An arginine on a helix of the target, a putative steroid delta-isomerase from Frankia, marked this site, its positive charge set beside small and hydrophobic residues. The starting design was a 94-residue minibinder that faced the site with its first and third helices. All structures and binding effects described here came from computation, and none should be taken as an experimental result.

Target sequence: MERMSAARAAVDRYLHLINERRYDEIASIFAPDGLFLAPIGEEFRGREAIHGFYSAGLRVIAPAKVWASSAVAEGNVCVIEISAQLPGEEAGRTHTVVDHFTVDDAGLVTRMAVYLRPEEIANTRAVLGGA

Starting binder sequence: SLREKREKVIWDGMQPRIKFYTKYAKVKQLLEENPGDKDSQKEIKEILEDVDEELTEVKKQIDEFKEEKGEEDEYIDEAKEILNEQMKLLKALQ

Modelled complex:
Amino acid sequence: MERMSAARAAVDRYLHLINERRYDEIASIFAPDGLFLAPIGEEFRGREAIHGFYSAGLRVIAPAKVWASSAVAEGNVCVIEISAQLPGEEAGRTHTVVDHFTVDDAGLVTRMAVYLRPEEIANTRAVLGGA
Amino acid sequence: SLREKREKVIWDGMQPRIKFYTKYAKVKQLLEENPGDKDSQKEIKEILEDVDEELTEVKKQIDEFKEEKGEEDEYIDEAKEILNEQMKLLKALQ
């Protein structure tokens, strides 16, 4: 069996939890003082803040499916391009973000930063408005 | 418009729901560390009043949107369920 980096394993669990709608477990993949840097400069530090983003934010706009369209792992870092399809969207339409994950020696995420093109925010808001 | 109201409830209303958990944790911390401290009691009261006001406003917006639309909306229904869970947690602190 090929050995996977701890950073890539954390990414795989993150995506798995989202696809399984297990939002209340996502914060536990982070270190207790882990840092989540959301798009548009929002920072969520600590498991309570991160739990709020996923359990009260992403849970509402729950993507139908997420997957890694590309990934590069080296050392304690994994950078992935995540594709997502929101409920009710046309089959060929996807939303794409890049996530930079850093883990500690125990494999817990110490820092996760999300980067996206500005038009992806406008596209998401249009879906939420019902366009 | 109905579209604008839906976006407002889901997008703008998301912040009070997301930020609830750190405020909730702060209140629990203050209650546990310094239960008799007057500065802590004042801070707890201020946080609880602000959270109650924010959640009440989000609830009002959700209820108004549901009445106006008159049919199910899975995004709005999920937001309401989360809000109900948060209000139960807030009540349990009191």

That arginine was Arg59, which formed salt bridges with Glu78, Glu81 and Glu85 on the binder's third helix. The binder's first helix ran from the target's Arg125, Leu128 and Gly129, past Ala56 and Gly52, to Glu48. Each step made one or more replacements in the reference, meaning the best design so far, and was compared with it.

The first step, p.Glu78Ala, was predicted to destabilize the complex greatly. Binder Glu78 had lain against the target's Arg59 and Val60 while pairing with the arginine's charge. A methyl group offers neither that reach nor that charge, which may be why no reliable binding arrangement emerged.

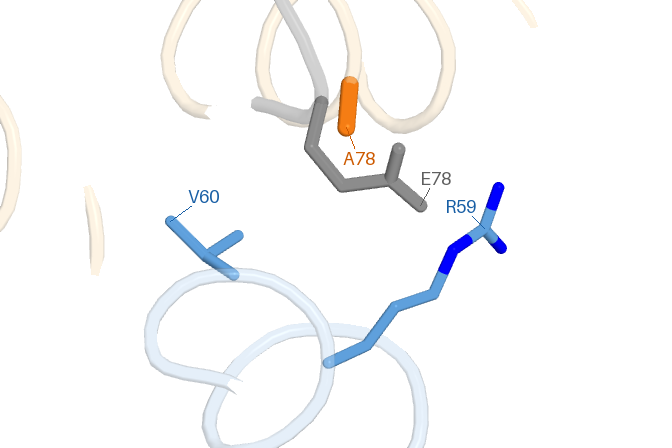
The p.Glu78Ala variant overlaid on the reference pose by target Arg59 and Val60, with the old side chain gray, the new one orange and target residues blue. Dashes in these pictures mark polar contacts in a single prediction; the text follows the consensus of the predictions, so the two can differ.

With p.Ile18Phe, predicted binding was much weaker. Binder Ile18 had nestled against the target's Phe44, Gly52, Phe53 and Gly57. The ring exchanged Gly52 for Ala56, while binder Thr22 lost the target's Glu48 and Ala49, and binder Glu81 lost its salt bridge. The extra bulk probably shifted the helix on this shallow surface.

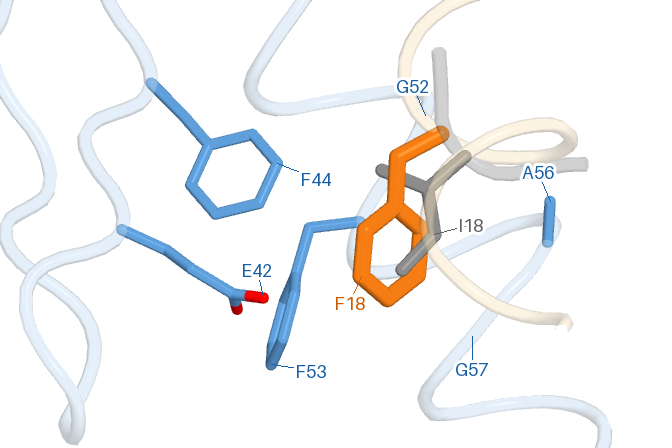
The p.Ile18Phe replacement beside target Phe44, Gly52, Phe53, Ala56 and Gly57.

The p.Glu7His variant ranked lower. On the first helix, Glu7 had formed a salt bridge with target Arg125. Histidine still lay against that arginine, hydrogen-bonded to it and reached target Gly130, but a largely neutral ring was apparently a poor substitute for a negative charge.

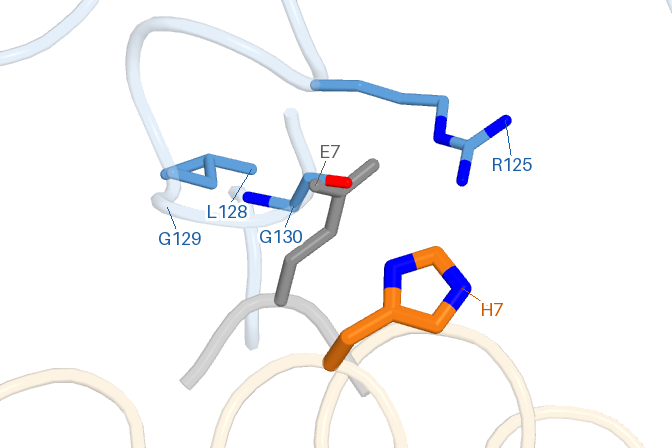
The p.Glu7His replacement near target Arg125 and Gly130.

Predicted binding was sharply reduced by p.Glu74Met. Binder Glu74, on the third helix, had only grazed Pro87 in a target loop, yet the variant could not be placed with confidence. So marginal a contact did not explain the result.

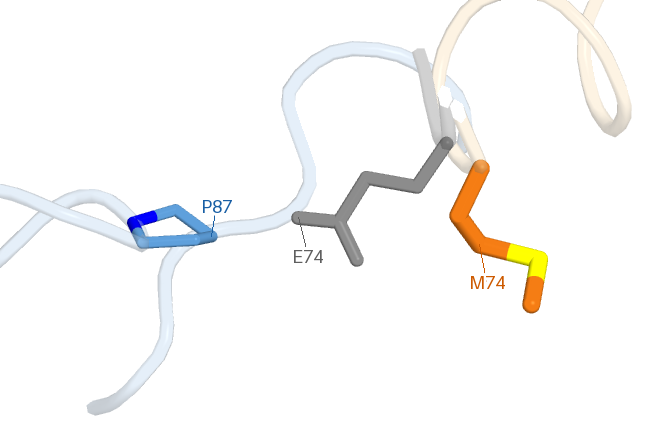
The p.Glu74Met variant overlaid on the reference pose near target Pro87.

Next, p.Ile82Met ranked far lower. Binder Ile82 had rested on the target's Ala56 and Arg59, and methionine kept only Arg59. Binder Ile18 picked up Ala56, but Gln15 lost its hydrogen bond to target Glu42 and Thr22 lost its packing. The flexible, unbranched chain may have seated the binder less precisely.

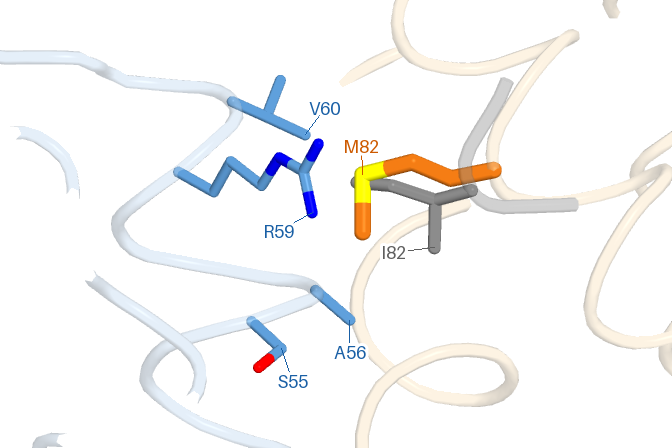
The p.Ile82Met replacement beside target Ala56 and Arg59.

Predicted binding was essentially unchanged by p.Glu81Asp. The shorter acid gave up the salt bridge to target Arg59 and merely brushed it, suggesting that this pairing was dispensable while the binder's Glu78 and Glu85 remained. The starting design stayed the reference.

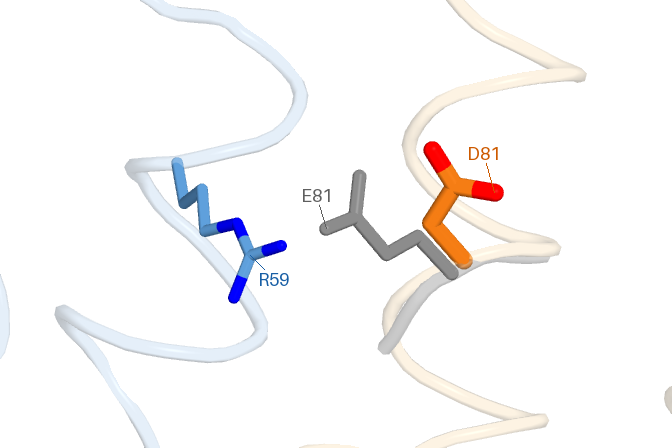
The p.Glu81Asp replacement near target Arg59.

Together, p.Thr22Ile/p.Glu78Met made predicted binding much weaker. Binder residue 22 moved from the target's Glu48 and Ala49 to Phe44, and Met78 kept the packing on Arg59 and Val60 without the salt bridge. The binder's Ile18 gained Ala56 and its Tyr24 gained Glu48. The lost charge was a plausible cause, though the two replacements could not be separated.

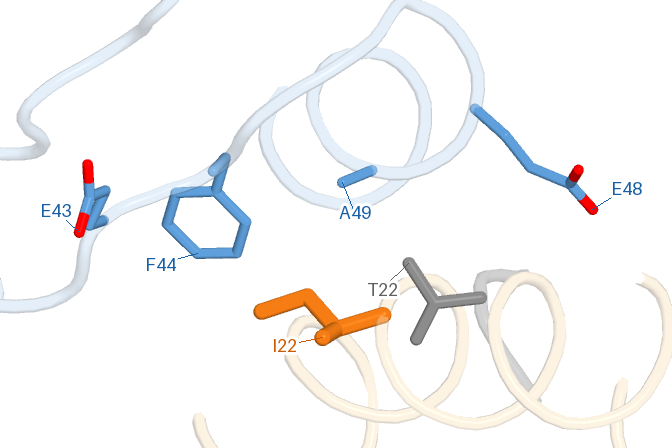
The p.Thr22Ile replacement near target Phe44, Glu48 and Ala49.

The p.Ala25Leu replacement was predicted to destabilize the complex severely. Binder Ala25 had sat against target Glu48 at one end of the interface, and with leucine the model found no convincing placement. There may have been little room for a larger hydrophobic group beside that acid.

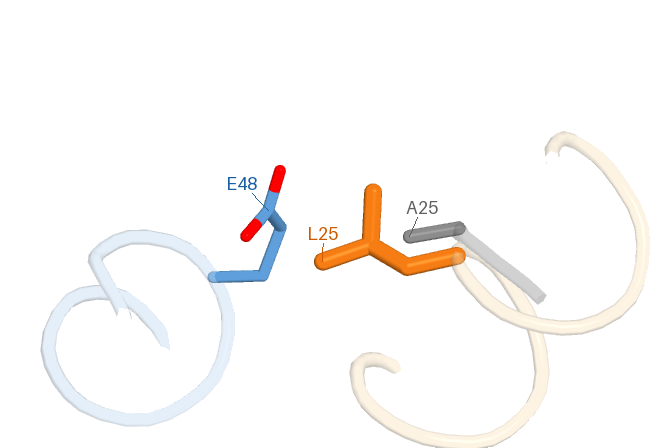
The p.Ala25Leu variant overlaid on the reference pose by target Glu48.

Predicted binding was reduced with p.Glu78Ile. Isoleucine preserved the packing on the target's Arg59 and Val60 but could form no salt bridge. Since it cost less than alanine had, packing and charge probably both contributed at this position.

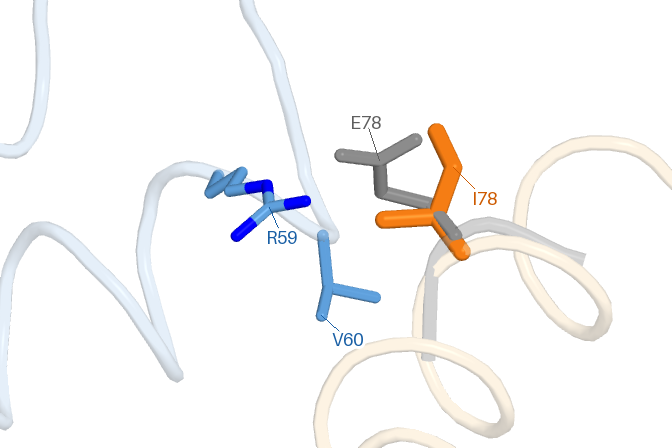
The p.Glu78Ile replacement beside target Arg59 and Val60.

The p.Tyr21Arg variant ranked far below the reference. Binder Tyr21 had laid its ring over the target's His51 and Gly52, where the glycine leaves the helix surface open to a flat group. A flexible, charged arginine presumably suited that spot poorly, and the binding arrangement became uncertain.

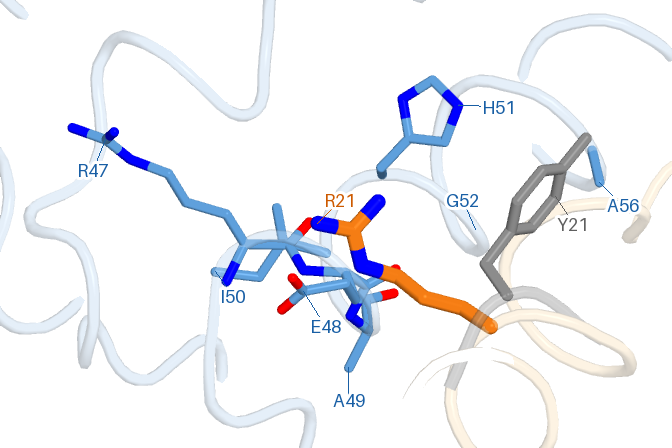
The p.Tyr21Arg variant overlaid on the reference pose near target His51 and Gly52.

For p.Arg3Ala/p.Ile82Leu, predicted binding was weaker. Binder Ala3 still met target Gly129, and Leu82 still met Ala56 and Arg59. The binder's Arg17 gained Val60 and its Tyr21 gained Ala56, while Glu81 lost its salt bridge. These modest shifts did not clearly account for the decline or single out either replacement.

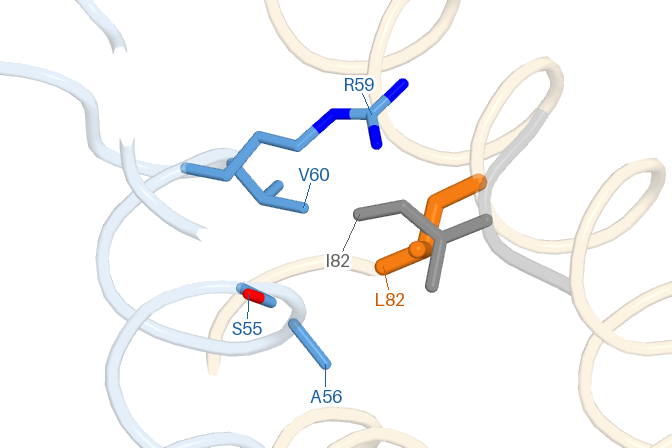
The p.Ile82Leu replacement beside target Ala56 and Arg59.

With p.Arg17Tyr, predicted binding was greatly reduced. Binder Arg17 had hydrogen-bonded to the backbone of target Ala56, and the variant gave no dependable model of the complex. A broad, rigid ring may have been hard to accommodate so close to the target helix.

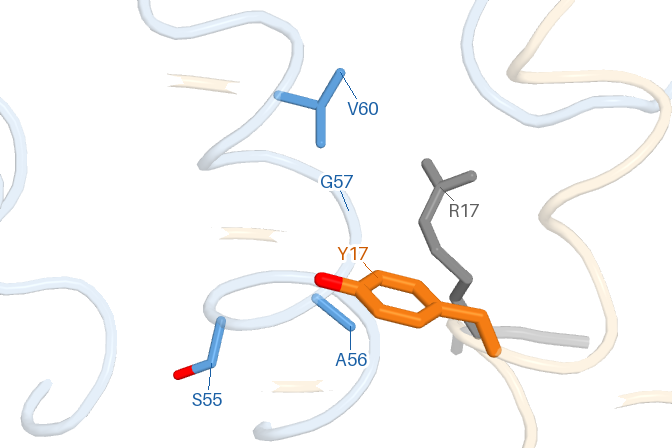
The p.Arg17Tyr replacement near target Ala56, Gly57 and Val60.

The p.Tyr21Phe replacement ranked far lower. Phenylalanine covered the target's His51 and Gly52 just as tyrosine had, so the contacts offered no explanation. The hydroxyl was the only chemical difference and seemed to matter, although no hydrogen bond from it to the target had been identified.

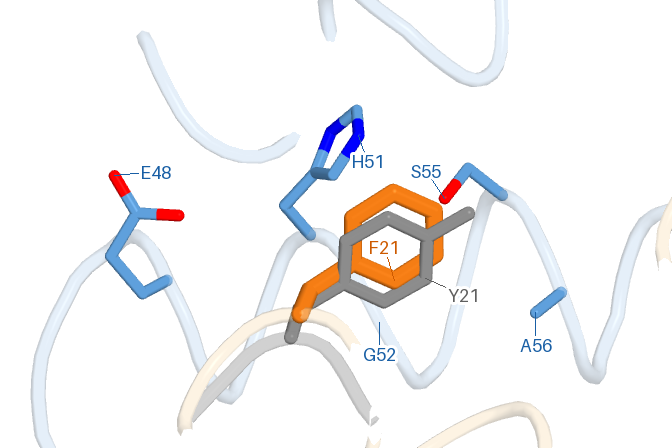
The p.Tyr21Phe replacement over target His51 and Gly52.

The pair p.Glu78Lys/p.Ala79Met was predicted to destabilize the complex substantially. Binder Lys78 lost the salt bridge and only skimmed the target's Arg59, Val60 and Ala62. Met79 settled onto Val60, which alanine had scarcely reached, and binder Thr22 lost its packing. Repulsion from Arg59 would fit the other results at position 78, but the methionine's share was unknown.

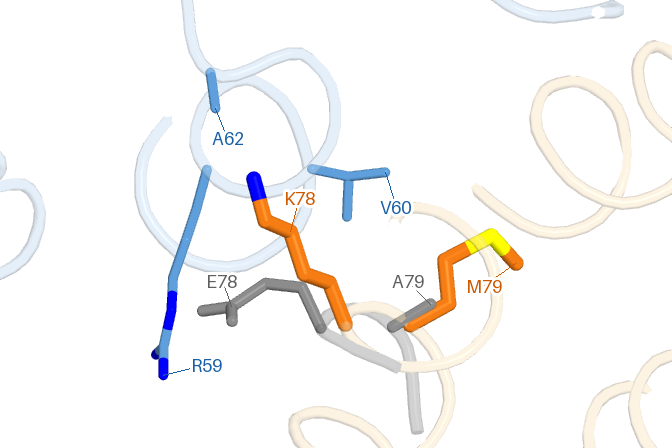
The p.Glu78Lys/p.Ala79Met replacements near target Arg59, Val60 and Ala62.

Predicted binding was much weaker with p.Gln86Arg. Binder Gln86 had made only glancing contact with target Ala56, and the variant had no well-defined placement. Added positive charge in the neighborhood of target Arg59 might have been unfavorable, but the contacts did not establish a cause.

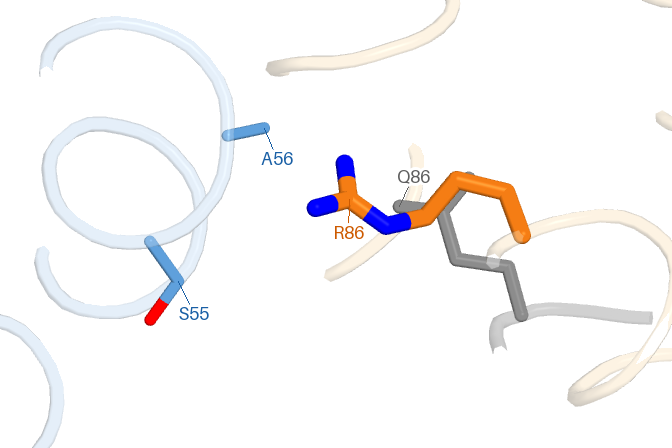
The p.Gln86Arg replacement near target Ser55 and Ala56.

The p.Arg6Tyr/p.Ile82Thr combination ranked far lower. It removed the binder arginine that had hydrogen-bonded to the backbone of target Leu128, and put a smaller, polar residue where isoleucine had covered Ala56 and Arg59. No trustworthy arrangement resulted, and either replacement could have been responsible.

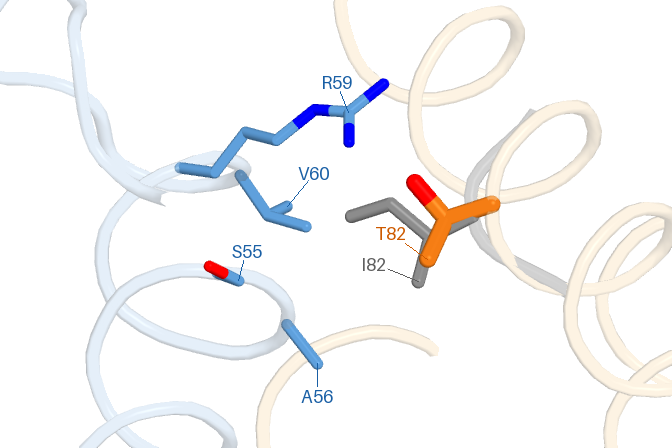
The p.Ile82Thr replacement beside target Ala56 and Arg59, with the variant overlaid on the reference pose.

Predicted binding was heavily reduced by p.Ile18Thr/p.Glu81Trp. Threonine offered less hydrophobic surface to the target's Phe44 and Phe53, and tryptophan put a bulky ring in place of an acid beside Arg59. With no secure model of the complex, their effects could not be disentangled.

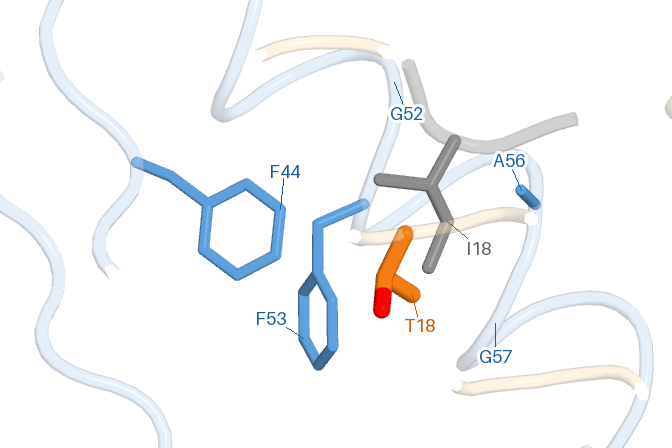
The p.Ile18Thr replacement near target Phe44, Gly52, Phe53 and Gly57.

With p.Tyr75Met, predicted binding was improved. On the third helix, Tyr75 had packed only on target Leu128, whereas methionine also reached Ile61 and Pro87. Its flexible chain probably followed this hydrophobic recess better than a rigid ring could. Binder Arg6 gained packing on target Gly129, and Glu81 lost its salt bridge, again suggesting that it was dispensable. This variant became the reference.

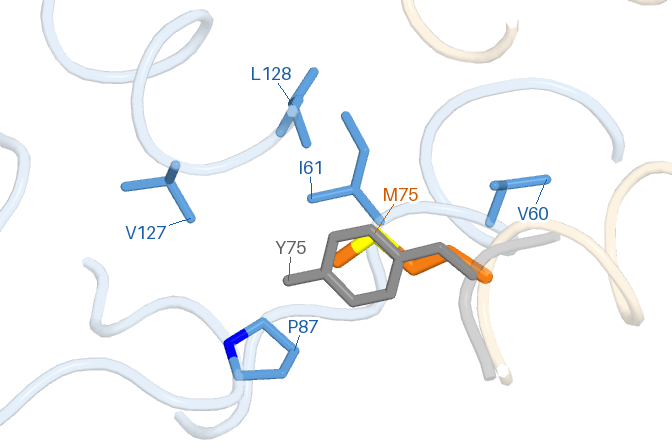
The p.Tyr75Met replacement among target Ile61, Pro87 and Leu128.

Added to that design, p.Ile10Leu/p.Arg17Leu was predicted to stabilize the complex. Binder Leu10 kept the packing on target Leu128, while Leu17 gave up the backbone hydrogen bond to Ala56 and only brushed that residue. Binder Arg6 gained a hydrogen bond to the backbone of Val127, and Met14 gained packing on Ala56 and Val60. The binder's Asp12 lost a salt bridge to Arg125, its Ile18 lost Phe53 and its Ala79 lost Val60.

The first helix seemed to have reseated favorably, though neither leucine could be credited alone. Because the Arg17 hydrogen bond proved expendable here, the earlier result with tyrosine more likely reflected the ring itself. Both replacements were carried forward.

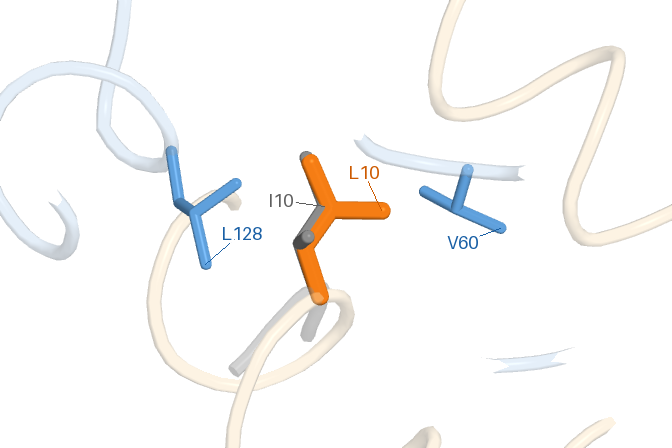
The p.Ile10Leu replacement near target Val60 and Leu128.

The best design overall therefore carried p.Ile10Leu/p.Arg17Leu/p.Tyr75Met. It ranked far higher than the starting design, and its interface was predicted with confidence.

Final binder sequence: SLREKREKVLWDGMQPLIKFYTKYAKVKQLLEENPGDKDSQKEIKEILEDVDEELTEVKKQIDEFKEEKGEEDEMIDEAKEILNEQMKLLKALQ

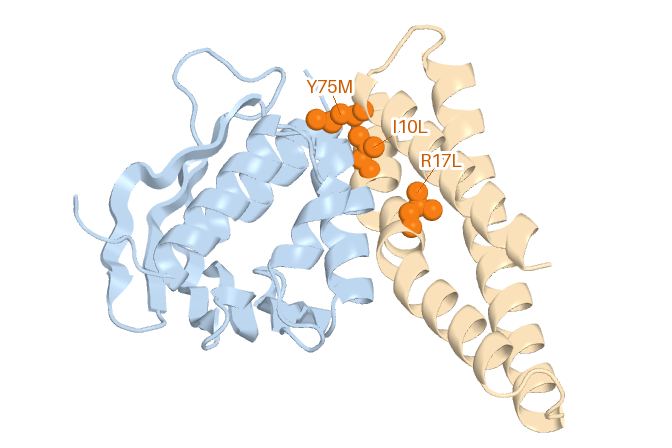
The whole final complex, with the target pale blue, the binder pale orange and side chains that differ from the start shown as orange spheres.

The predictions favored a binder that answered the target's arginines with acids: Glu78 and Glu85 facing Arg59, and Glu7 facing Arg125. Between these lay a hydrophobic surface, where binder Met75 fitted among the target's Val60, Ile61, Pro87 and Leu128, Leu10 and Trp11 covered Leu128, and Met14 lay on Ala56 and Val60. Leucine at binder position 17 was favored in combination with Leu10. At one end, the binder's Arg3 and Arg6 hydrogen-bonded to the target backbone around Val127, Leu128 and Gly130, and toward the other its Lys19 paired with Glu42.

Along the target's glycine- and alanine-rich helix, the predictions favored exact shapes: isoleucine at binder positions 18 and 82, tyrosine with its hydroxyl at 21, and a small alanine at 25. They argued against neutralizing positions 7 or 78, placing aromatic rings at 17 or 18, or putting methionine at 74 or arginine at 86, even though those last two positions had hardly touched the target.